The target, a MoaD/ThiS family protein from Tissierellia: MIKTKVRFASYLQEITGAWEEAWQISDGSNIYELIDKLIACYGKKLEDAIYGEDGEQRPGLRILLNGRDIRFLDDEKLVLSNGDIVLILPVLAGG

The starting antibody Fv: VH: EVKLEESGGGLVQPGGSMKLSCAASGFIFSDFVMDWVRQSPEKGLEWVAEIGVKNENYAIHYAESVKGRFTVSRDDSKSSVYLQMNSLRAEDTGIYYCSGLDGLYWGQGTLVTVSA VL: QVVLTQSPGIMSASPGEKVTITCSASSSVKDIYWFQQKPGTSPKLWIYSTSNLESGVPARFRGSGSGTSYSLTISRMEAEDAATYYCQQYSNNQFTFGGGTKLEIK

This is the structural model for those sequences.
């Protein structure tokens, strides 16, 4: 088991009730598996905040692993390690 | 509103030194990898350096062209990233930008001119 | 180190023309990112992960490619598209940029 921290910015805190949570996840899990567990825990409100109707991550939503947008990371680097910090952050267009 | 504001540029002689600063606001600065990127008419955009976050021990990487001469640092308590430039050369002339969130946020840039 | 070579360096297009800008990598890369920059302004992230338009980017833009060969296409040139476009990649803890393509309106 590895321990990670998940941080929720802006209006996401209203869905989760917390700014930061500790999560334990199996060794070898990637960030998308962690997001699936978060959605299983918090339900459709969180799913709708992250994904659009087309099932794609919303353009105005960023997911950072240790301060880097996961869209820049190779698949190997999406595998979570103990002590990783995941930030889910809405970014408004034009801001 | 996210803002990045570079400062510290100016005219300097070859072999000289200069320190650039970038002040950030509108986001939790300590959560983001920060980068320096420079621009000149001859080379266009050129990545210079990056500095990571605390839980990665502020991991630092440099472009080969500046290794040994430039030092990047950050002060999370001041929401600032810095670039110490030593042994400056004419080819270091350009506009220096700080950048965050992997190129989503950019400052206005500060001009560095290295000329005799 | 991966070298990105953009072609052409400068081009002009009339309103309504299709525009294609290429970015060639010296070795295979996962993805290419495109930035738009207008005179006197900072670069803007335009296309991420090869083919995805950043928020606010007009639908006439398209990114494509894989391996060592990538392109940015504008289906119908508009005056506001005149800018310099840079491709970029991240690998081995380094960003590298192409040399830029200056796109002018006729």
């Amino acid at each position: 088991m590895i321990k990670t921290k998940v941080r929720f910015a802006s209006y996401l805190q209203e869905i989760t009730g917390a700014w930061e949570e500790a999560w334990q996840i199996s060794d070898g899990s990637n960030i998308y598996e962690l997001i699936d567990k978060l959605i299983a825990c918090y339900g459709k409100k969180l799913e709708d905040a992250i994904y659009g109707e087309d099932g794609e991550q919303r353009p105005g939503l960023r997911i950072l692993l240790n301060g880097r947008d996961i869209r820049f990371l190779d698949d190997e680097k999406l595998v979570l390690s103990n002590g990783d910090i995941v930030l889910i952050l809405p970014v408004l267009a034009g801001g | 509103e996210v803002k990045l504001e570079e400062s510290g540029g100016g005219l300097v002689q070859p072999g000289g030194s200069m320190k650039l600063s970038c002040a950030a606001s509108g986001f939790i600065f300590s959560d983001f990898v920060m980068d320096w990127v420079r621009q000149s008419p001859e080379k266009g955009l050129e990545w210079v350096a990056e500095i990571g976050v605390k839980n990665e021990n502020y991991a630092i990487h440099y472009a080969e062209s500046v290794k040994g001469r430039f030092t990047v640092s950050r002060d999370d308590s001041k929401s600032s990233v810095y670039l110490q430039m030593n042994s400056l050369r004419a080819e270091d002339t350009g506009i220096y930008y700080c950048s965050g969130l992997d190129g989503l946020y950019w400052g206005q840039g500060t001009l560095v001119t290295v000329s005799a | 180190q991966v070298v990105l070579t953009q072609s052409p360096g400068i081009m002009s297009a009339s309103p309504g023309e299709k525009v294609t800008i290429t970015c060639s990598a010296s070795s295979s890369v996962k993805d290419i990112y495109w930035f738009q920059q207008k005179p006197g302004t900072s670069p803007k992230l335009w296309i991420y992960s090869t083919s995805n338009l950043e928020s606010g980017v007009p639908a006439r833009f398209r990114g494509s490619g894989s391996g060592t060969s990538y392109s940015l296409t504008i289906s119908r040139m508009e005056a506001e598209d005149a800018a310099t476009y840079y491709c970029q990649q991240y690998s081995n803890n380094q960003f590298t940029f192409g040399g830029g393509t200056k796109l002018e309106i006729k």

The site centered on target residues Arg62 to Asp75, a stretch rich in arginines, with Arg7 and the hydrophobic strand residues Ile85, Leu87 and Leu89 alongside. The heavy chain covered the strands and the Asn66–Arg68 loop, while the light chain lay mainly against Arg71 to Asp75.

Every structure and outcome here was predicted by a model, and none was checked by experiment. Numbering runs sequentially along each chain. Each candidate was built on the baseline, the best design up to that point.

## Candidate 1: heavy 55 and 102, light 33

Heavy N55Q, heavy D102W and light Y33H together were predicted to impair binding. Heavy Asn55 had hydrogen-bonded to target Asn66 and the Gly83 backbone, and the longer glutamine kept neither bond. Tryptophan lay against target Arg68, Phe72 and Leu73 but gave up the aspartate's salt bridge to Arg68, while histidine lost the tyrosine's bond to the Arg71 backbone. Any of these polar losses could have mattered.

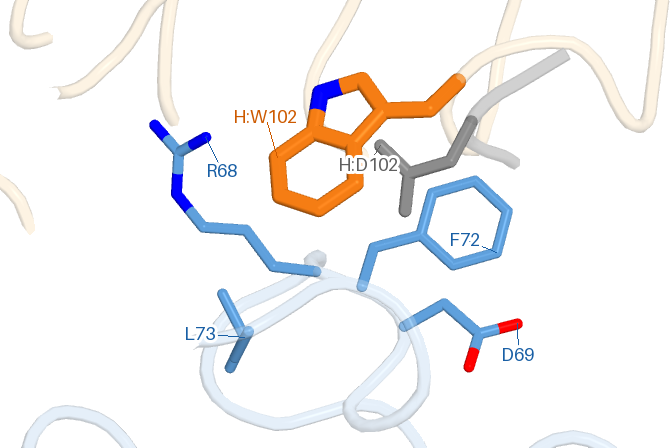
Heavy D102W beside target Arg68, Asp69, Phe72 and Leu73, with the old side chain gray, the new one orange and target residues blue. Throughout, dashed lines are the polar contacts of just the one model drawn; some don't hold up in repeat predictions, and the text doesn't count them.

## Candidate 2: heavy 53

With heavy V53H, computed binding went down sharply. The valine in CDR-H2 had rested against target Asn66. The model could not place the new complex reliably, so crowding by the larger ring is only a guess.

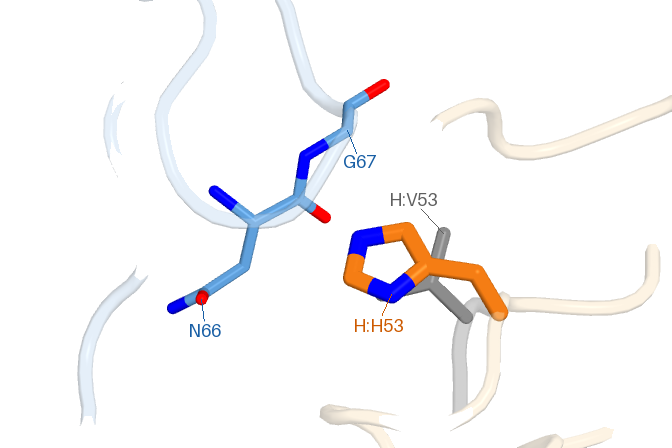
Heavy V53H with target Asn66 and Gly67.

## Candidate 3: heavy 55, light 48

The pairing of heavy N55F and light Y48R ranked far lower. Again no dependable structure emerged. Phenylalanine cannot make the asparagine's hydrogen bonds, and arginine put a positive charge where a framework tyrosine had lain against target Arg71. Either could have been responsible.

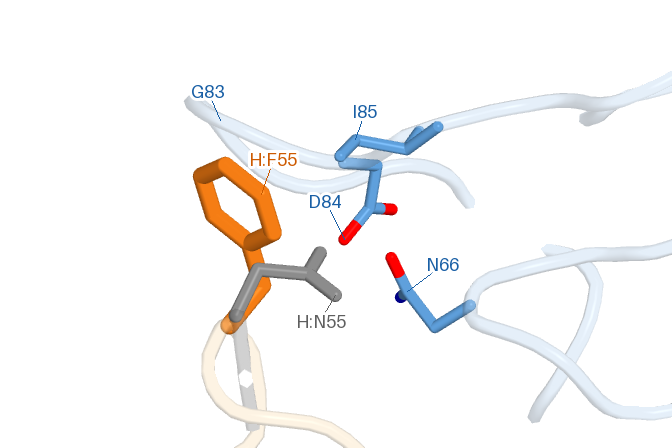
Heavy N55F with target Asn66, Gly83, Asp84 and Ile85.

## Candidate 4: heavy 102, light 90

Heavy D102P with light Y90R was predicted to bind worse. Both original residues had held target Arg68, the aspartate by a salt bridge and the tyrosine by a hydrogen bond. Their replacements reached only target Phe72, the proline just grazing it. The antibody also shifted, loosening CDR-H2's hold on target Asn66 and Gly83. The baseline remained the starting design.

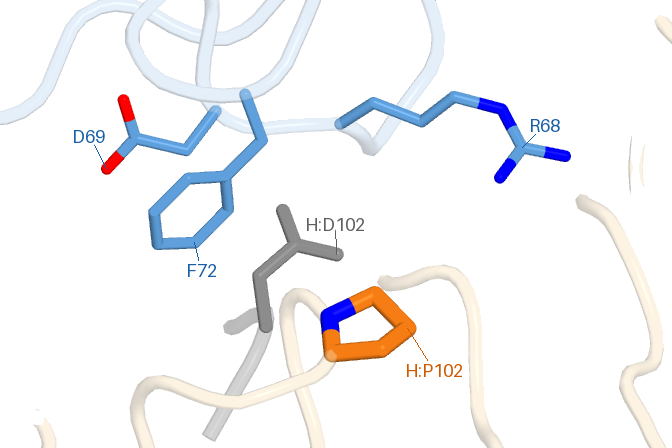
Heavy D102P with target Arg68, Asp69 and Phe72.

## Candidate 5: heavy 52 and 104, light 31

Heavy G52S, heavy L104D and light D31K raised computed binding. Heavy Leu104 in CDR-H3 had only brushed target Arg62 and Val91, whereas aspartate formed salt bridges with Arg62 and Arg71, despite the nearby negative charge of Asp69.

Light Lys31 took over a hydrogen bond to the target Leu73 backbone from light Lys30, which now paired with target Glu76. Heavy Ser52 sat at the fringe of target Asn66. Better charge matching is a plausible explanation, though no change was tested alone. All three entered the baseline.

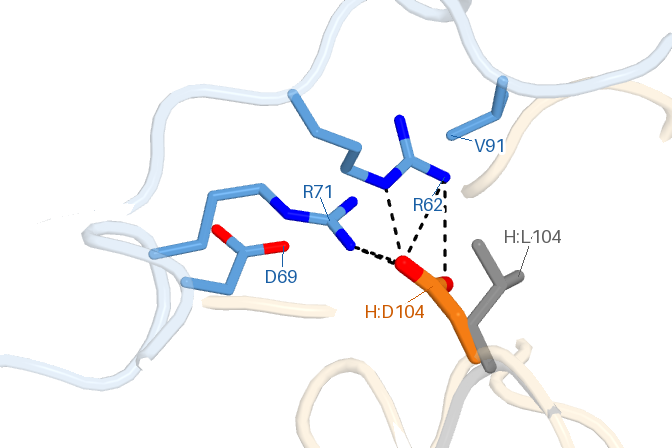
Heavy L104D among target Arg62, Asp69, Arg71 and Val91.

## Candidate 6: heavy 102, light 55

Heavy D102H and light S55V left predicted binding about level. Histidine stayed against target Asp69 and Phe72 but lost the salt bridge to Arg68 and the bond to the Asp69 backbone. Heavy Glu56 picked up Arg68, perhaps compensating, and the valine made fuller contact with target Pro59. Neither change was kept.

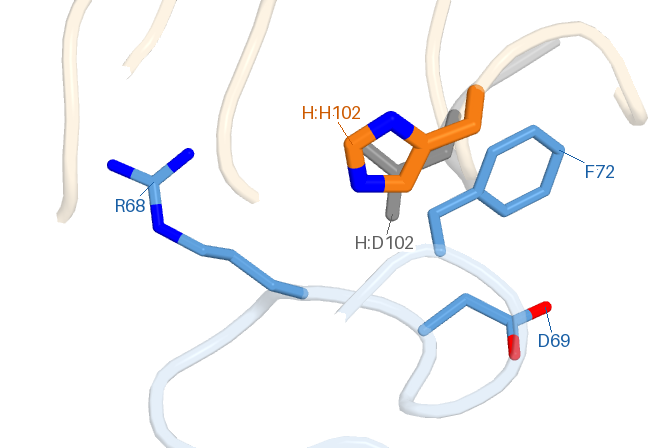
Heavy D102H with target Arg68, Asp69 and Phe72.

## Candidate 7: light 90

On its own, light Y90R was predicted to improve binding. This CDR-L3 change traded a hydrogen bond to target Arg68 for a like charge beside it, which would normally be unfavorable. However, the arginine lay against target Phe72, and light Lys31 gained a salt bridge to target Asp75. Those gains may have outweighed the repulsion in a setting that, unlike candidate 4, retained heavy Asp102 and included candidate 5's changes. Light Arg90 joined the baseline.

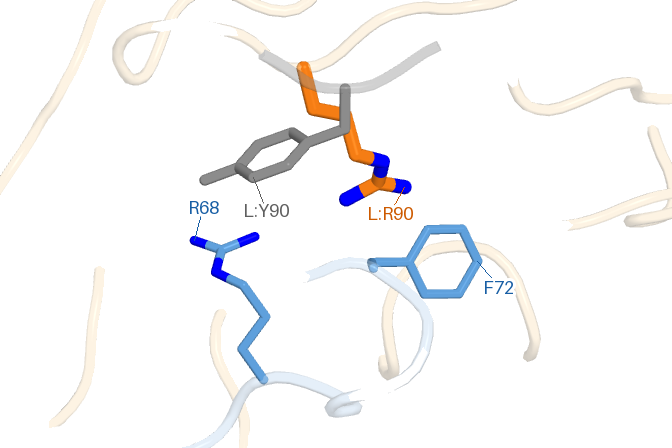
Light Y90R with target Arg68 and Phe72.

## Candidate 8: heavy 54

Heavy K54E made little difference to the ranking. Neither side chain made steady contact with the target, which probably explains why a charge reversal was tolerated. The salt bridge from light Lys31 to target Asp75 disappeared without evident cost, a reason not to lean heavily on that contact. The baseline stood.

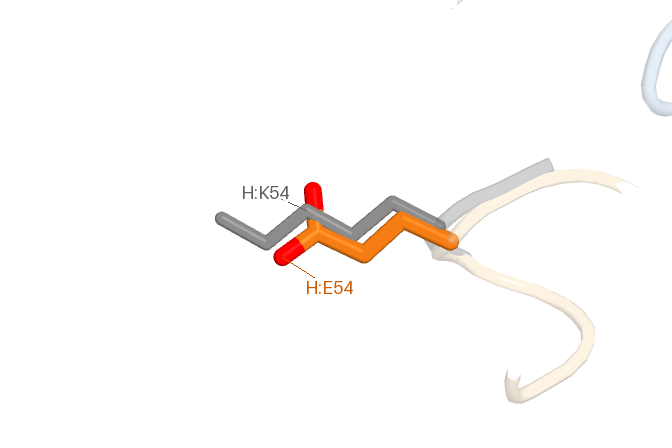
Heavy K54E, with no target residue close enough to be drawn.

## Candidate 9: heavy 31, 52 and 104

Computed binding went down with heavy D31T, S52G and D104I. Threonine dropped the salt bridge that heavy Asp31 had made with target Arg7. Isoleucine touched target Arg62 but could not replace the aspartate's pairing with Arg62 and Arg71. The glycine merely undid a marginal contact with target Asn66, so removing acids from the arginines seems the likelier cause.

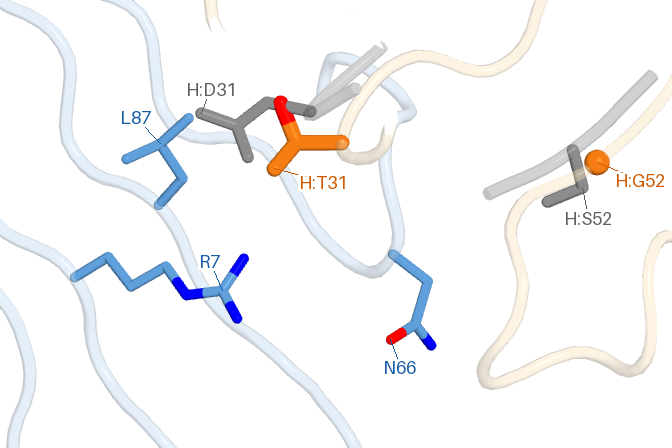
Heavy D31T and S52G with target Arg7, Asn66 and Leu87.

## Candidate 10: heavy 53, light 48 and 95

A design carrying heavy V53T, light Y48F and light F95Y ranked lower. Threonine, similar to valine in shape but polar, made only faint contact with target Asn66. Light Phe48 still lay against target Arg71, and light Tyr95 added a hydrogen bond to Arg68, whose salt bridge passed from heavy Asp102 to heavy Glu56. The looser fit at Asn66 may have contributed, but these conservative changes could not be separated.

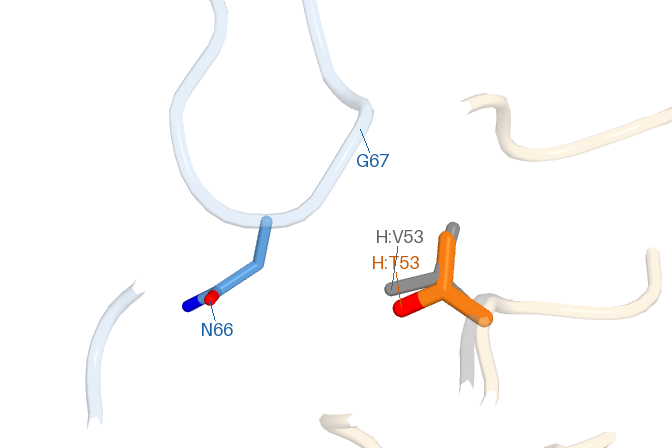
Heavy V53T with target Asn66 and Gly67.

## Candidate 11: light 54

Light E54Q was predicted to bind worse. The glutamate in CDR-L2 had formed salt bridges with target Arg62 and Arg71, and glutamine hardly reached either. Because the two side chains are nearly the same size, this single change pointed to the negative charge as the useful feature.

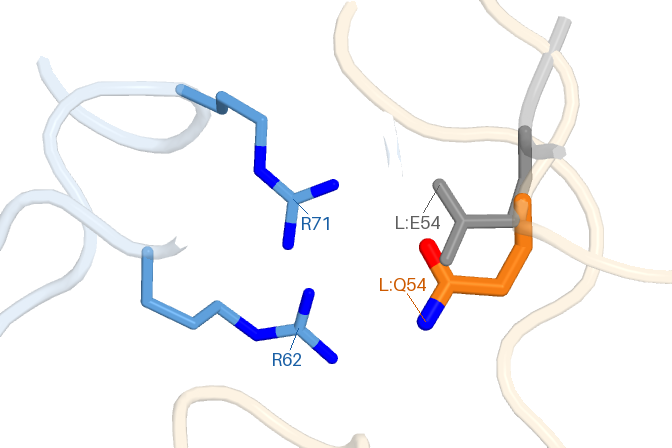
Light E54Q with target Arg62 and Arg71.

## Candidate 12: heavy 53 and 55

Combining heavy V53I and N55Y caused a large drop in computed binding. Isoleucine preserved the contact with target Asn66 and extended it to Gly67. Tyrosine stayed against target Ile85 but lost the hydrogen bonds to Asn66 and the Gly83 backbone. That loss was the more visible damage, although added bulk at heavy 53 could also have hurt.

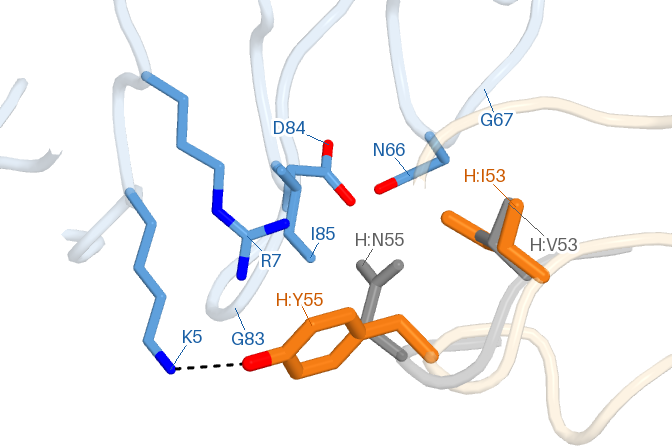
Heavy N55Y and V53I near target Asn66, Gly67, Gly83 and Ile85.

## Candidate 13: light 33 and 55

With light Y33L and S55T, the design ranked about the same. Leucine lost the tyrosine's hydrogen bond to the target Arg71 backbone but stayed against Phe72, which light Tyr48 now also reached. Threonine only skimmed target Pro59. Hydrophobic cover for Phe72 may therefore have been enough at light 33. The baseline was unchanged.

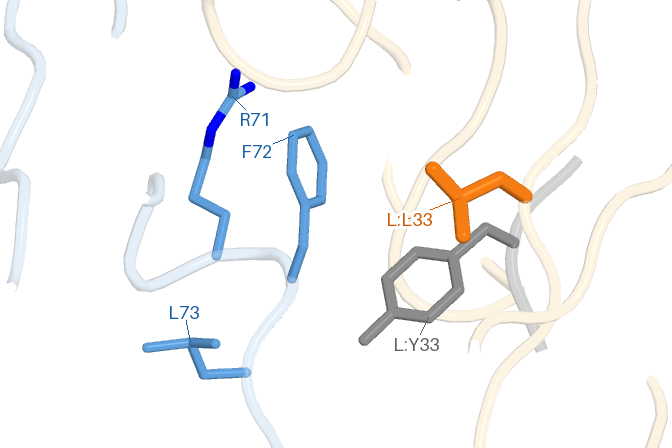
Light Y33L with target Arg71, Phe72 and Leu73.

## Candidate 14: heavy 56 and 105, light 48

Heavy E56Y, heavy Y105K and light Y48S were predicted to impair binding severely. Heavy Tyr56 still touched target Asn66, but lysine abandoned the contact with Val91, and serine left Arg71 for Phe72. Nearby, heavy Leu101 lost target Leu64 and heavy Asp104 lost its salt bridge to Arg71. Removing the tyrosines may have unsettled CDR-H3, and the added positive charge was probably a poor match for this basic surface.

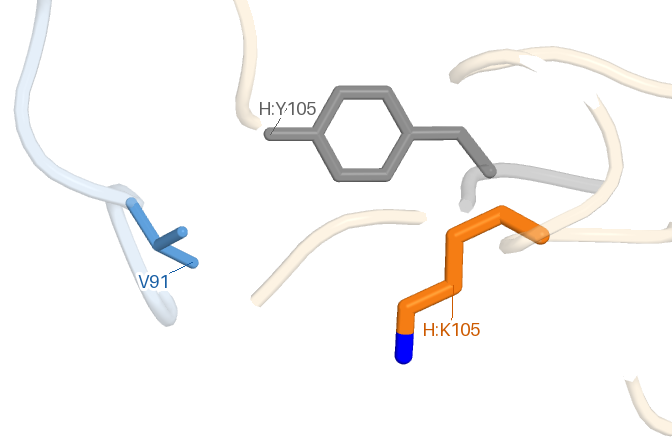
Heavy Y105K with target Val91.

## Candidate 15: heavy 28 and 102

Heavy I28T together with D102P ranked higher. Neither residue at heavy 28 had a steady target contact. Proline gave up the aspartate's bonds to target Arg68 and Asp69 but sat against Phe72, while heavy Glu56 took over the salt bridge to Arg68. Light Arg90 was also no longer close to that arginine.

Proline may have stiffened CDR-H3, though the contacts do not settle which change helped. Heavy Pro102 and light Arg90 had ranked lower together in candidate 4, so their value apparently depended on the surrounding sequence. Both new changes were carried forward.

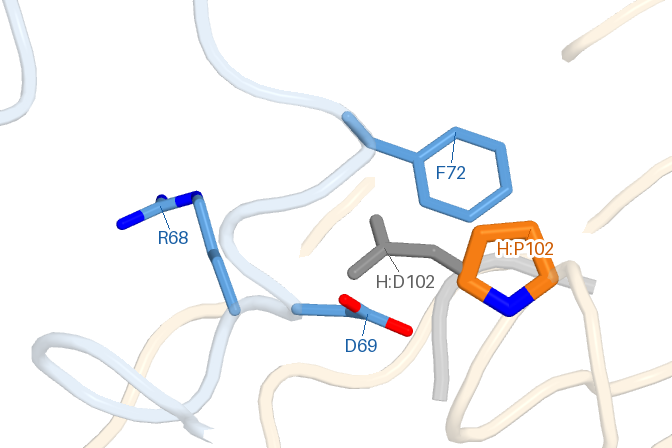
Heavy D102P with target Arg68, Asp69 and Phe72.

## Candidate 16: heavy 50

Computed binding fell steeply with heavy E50G. The glutamate had formed a salt bridge with target Arg68 from the start, and glycine left nothing in its place. Heavy Pro102 also lost target Phe72, and new contacts with target Leu92 evidently did not compensate. The acid probably anchored Arg68, although glycine could also have loosened CDR-H2.

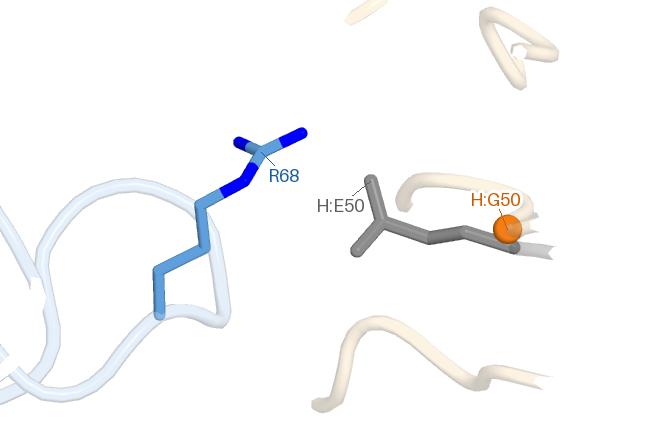
Heavy E50G with target Arg68.

## Candidate 17: heavy 55

Heavy N55L was predicted to bind far worse. Leucine, close to asparagine in size, touched target Asn66 and Ile85 but could not hydrogen-bond to Asn66 or the Gly83 backbone. Heavy Val53 and Glu56 lost their hold on Asn66 too. This suggested that the asparagine's amide positioned the whole loop, consistent with the lower ranks of the glutamine, phenylalanine and tyrosine designs.

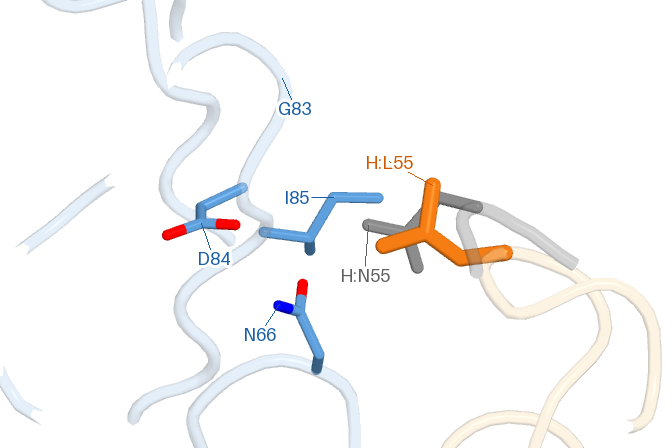
Heavy N55L with target Asn66, Gly83, Asp84 and Ile85.

## The resulting design

Candidate 15 was the best overall, with a confidently modelled interface and far better predicted binding than the start. It carried heavy I28T, G52S, D102P and L104D, plus light D31K and Y90R.

Its sequence: VH: EVKLEESGGGLVQPGGSMKLSCAASGFTFSDFVMDWVRQSPEKGLEWVAEISVKNENYAIHYAESVKGRFTVSRDDSKSSVYLQMNSLRAEDTGIYYCSGLPGDYWGQGTLVTVSA VL: QVVLTQSPGIMSASPGEKVTITCSASSSVKKIYWFQQKPGTSPKLWIYSTSNLESGVPARFRGSGSGTSYSLTISRMEAEDAATYYCQQRSNNQFTFGGGTKLEIK

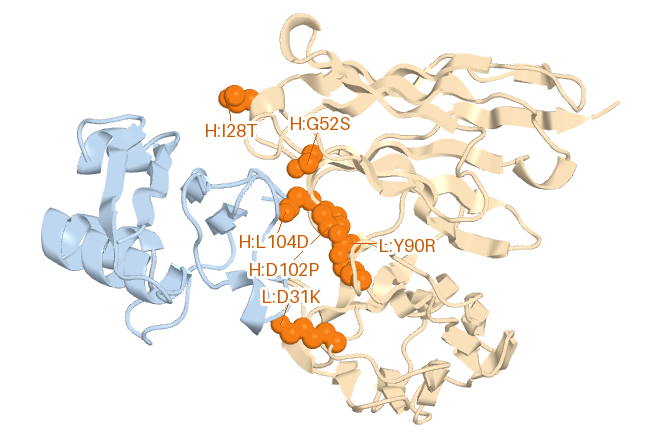
The final complex, with the target pale blue, the antibody pale orange and side chains that differ from the start as orange spheres.

## What this target wants

The predictions favored acids facing the target's arginines. Single changes supported heavy Glu50 at Arg68 and light Glu54 at Arg62 and Arg71. Evidence for heavy Asp104 at the same pair, and heavy Asp31 at Arg7, came from combined changes. The target's acidic edge, Asp75 and Glu76, was met by light Lys31 and Lys30.

Around target Asn66, the model preferred a compact, precise fit: asparagine at heavy 55 and valine at heavy 53. Target Phe72 accepted varied company, ending up against heavy Pro102 and light Tyr33, Leu45 and Arg90. Heavy Phe32 and Leu101 covered target Leu64, with Phe32 also reaching Leu89, though neither was varied.

The predictions argued against stripping the acids at heavy 50 or light 54, and against bulky rings at heavy 53 or side chains at heavy 55 that lose its hydrogen bonds. Every design that replaced light Tyr48 also ranked lower, always alongside other changes. Heavy 54 and light 55 looked more forgiving, while choices at heavy 102 and light 90 were best judged together with their surroundings.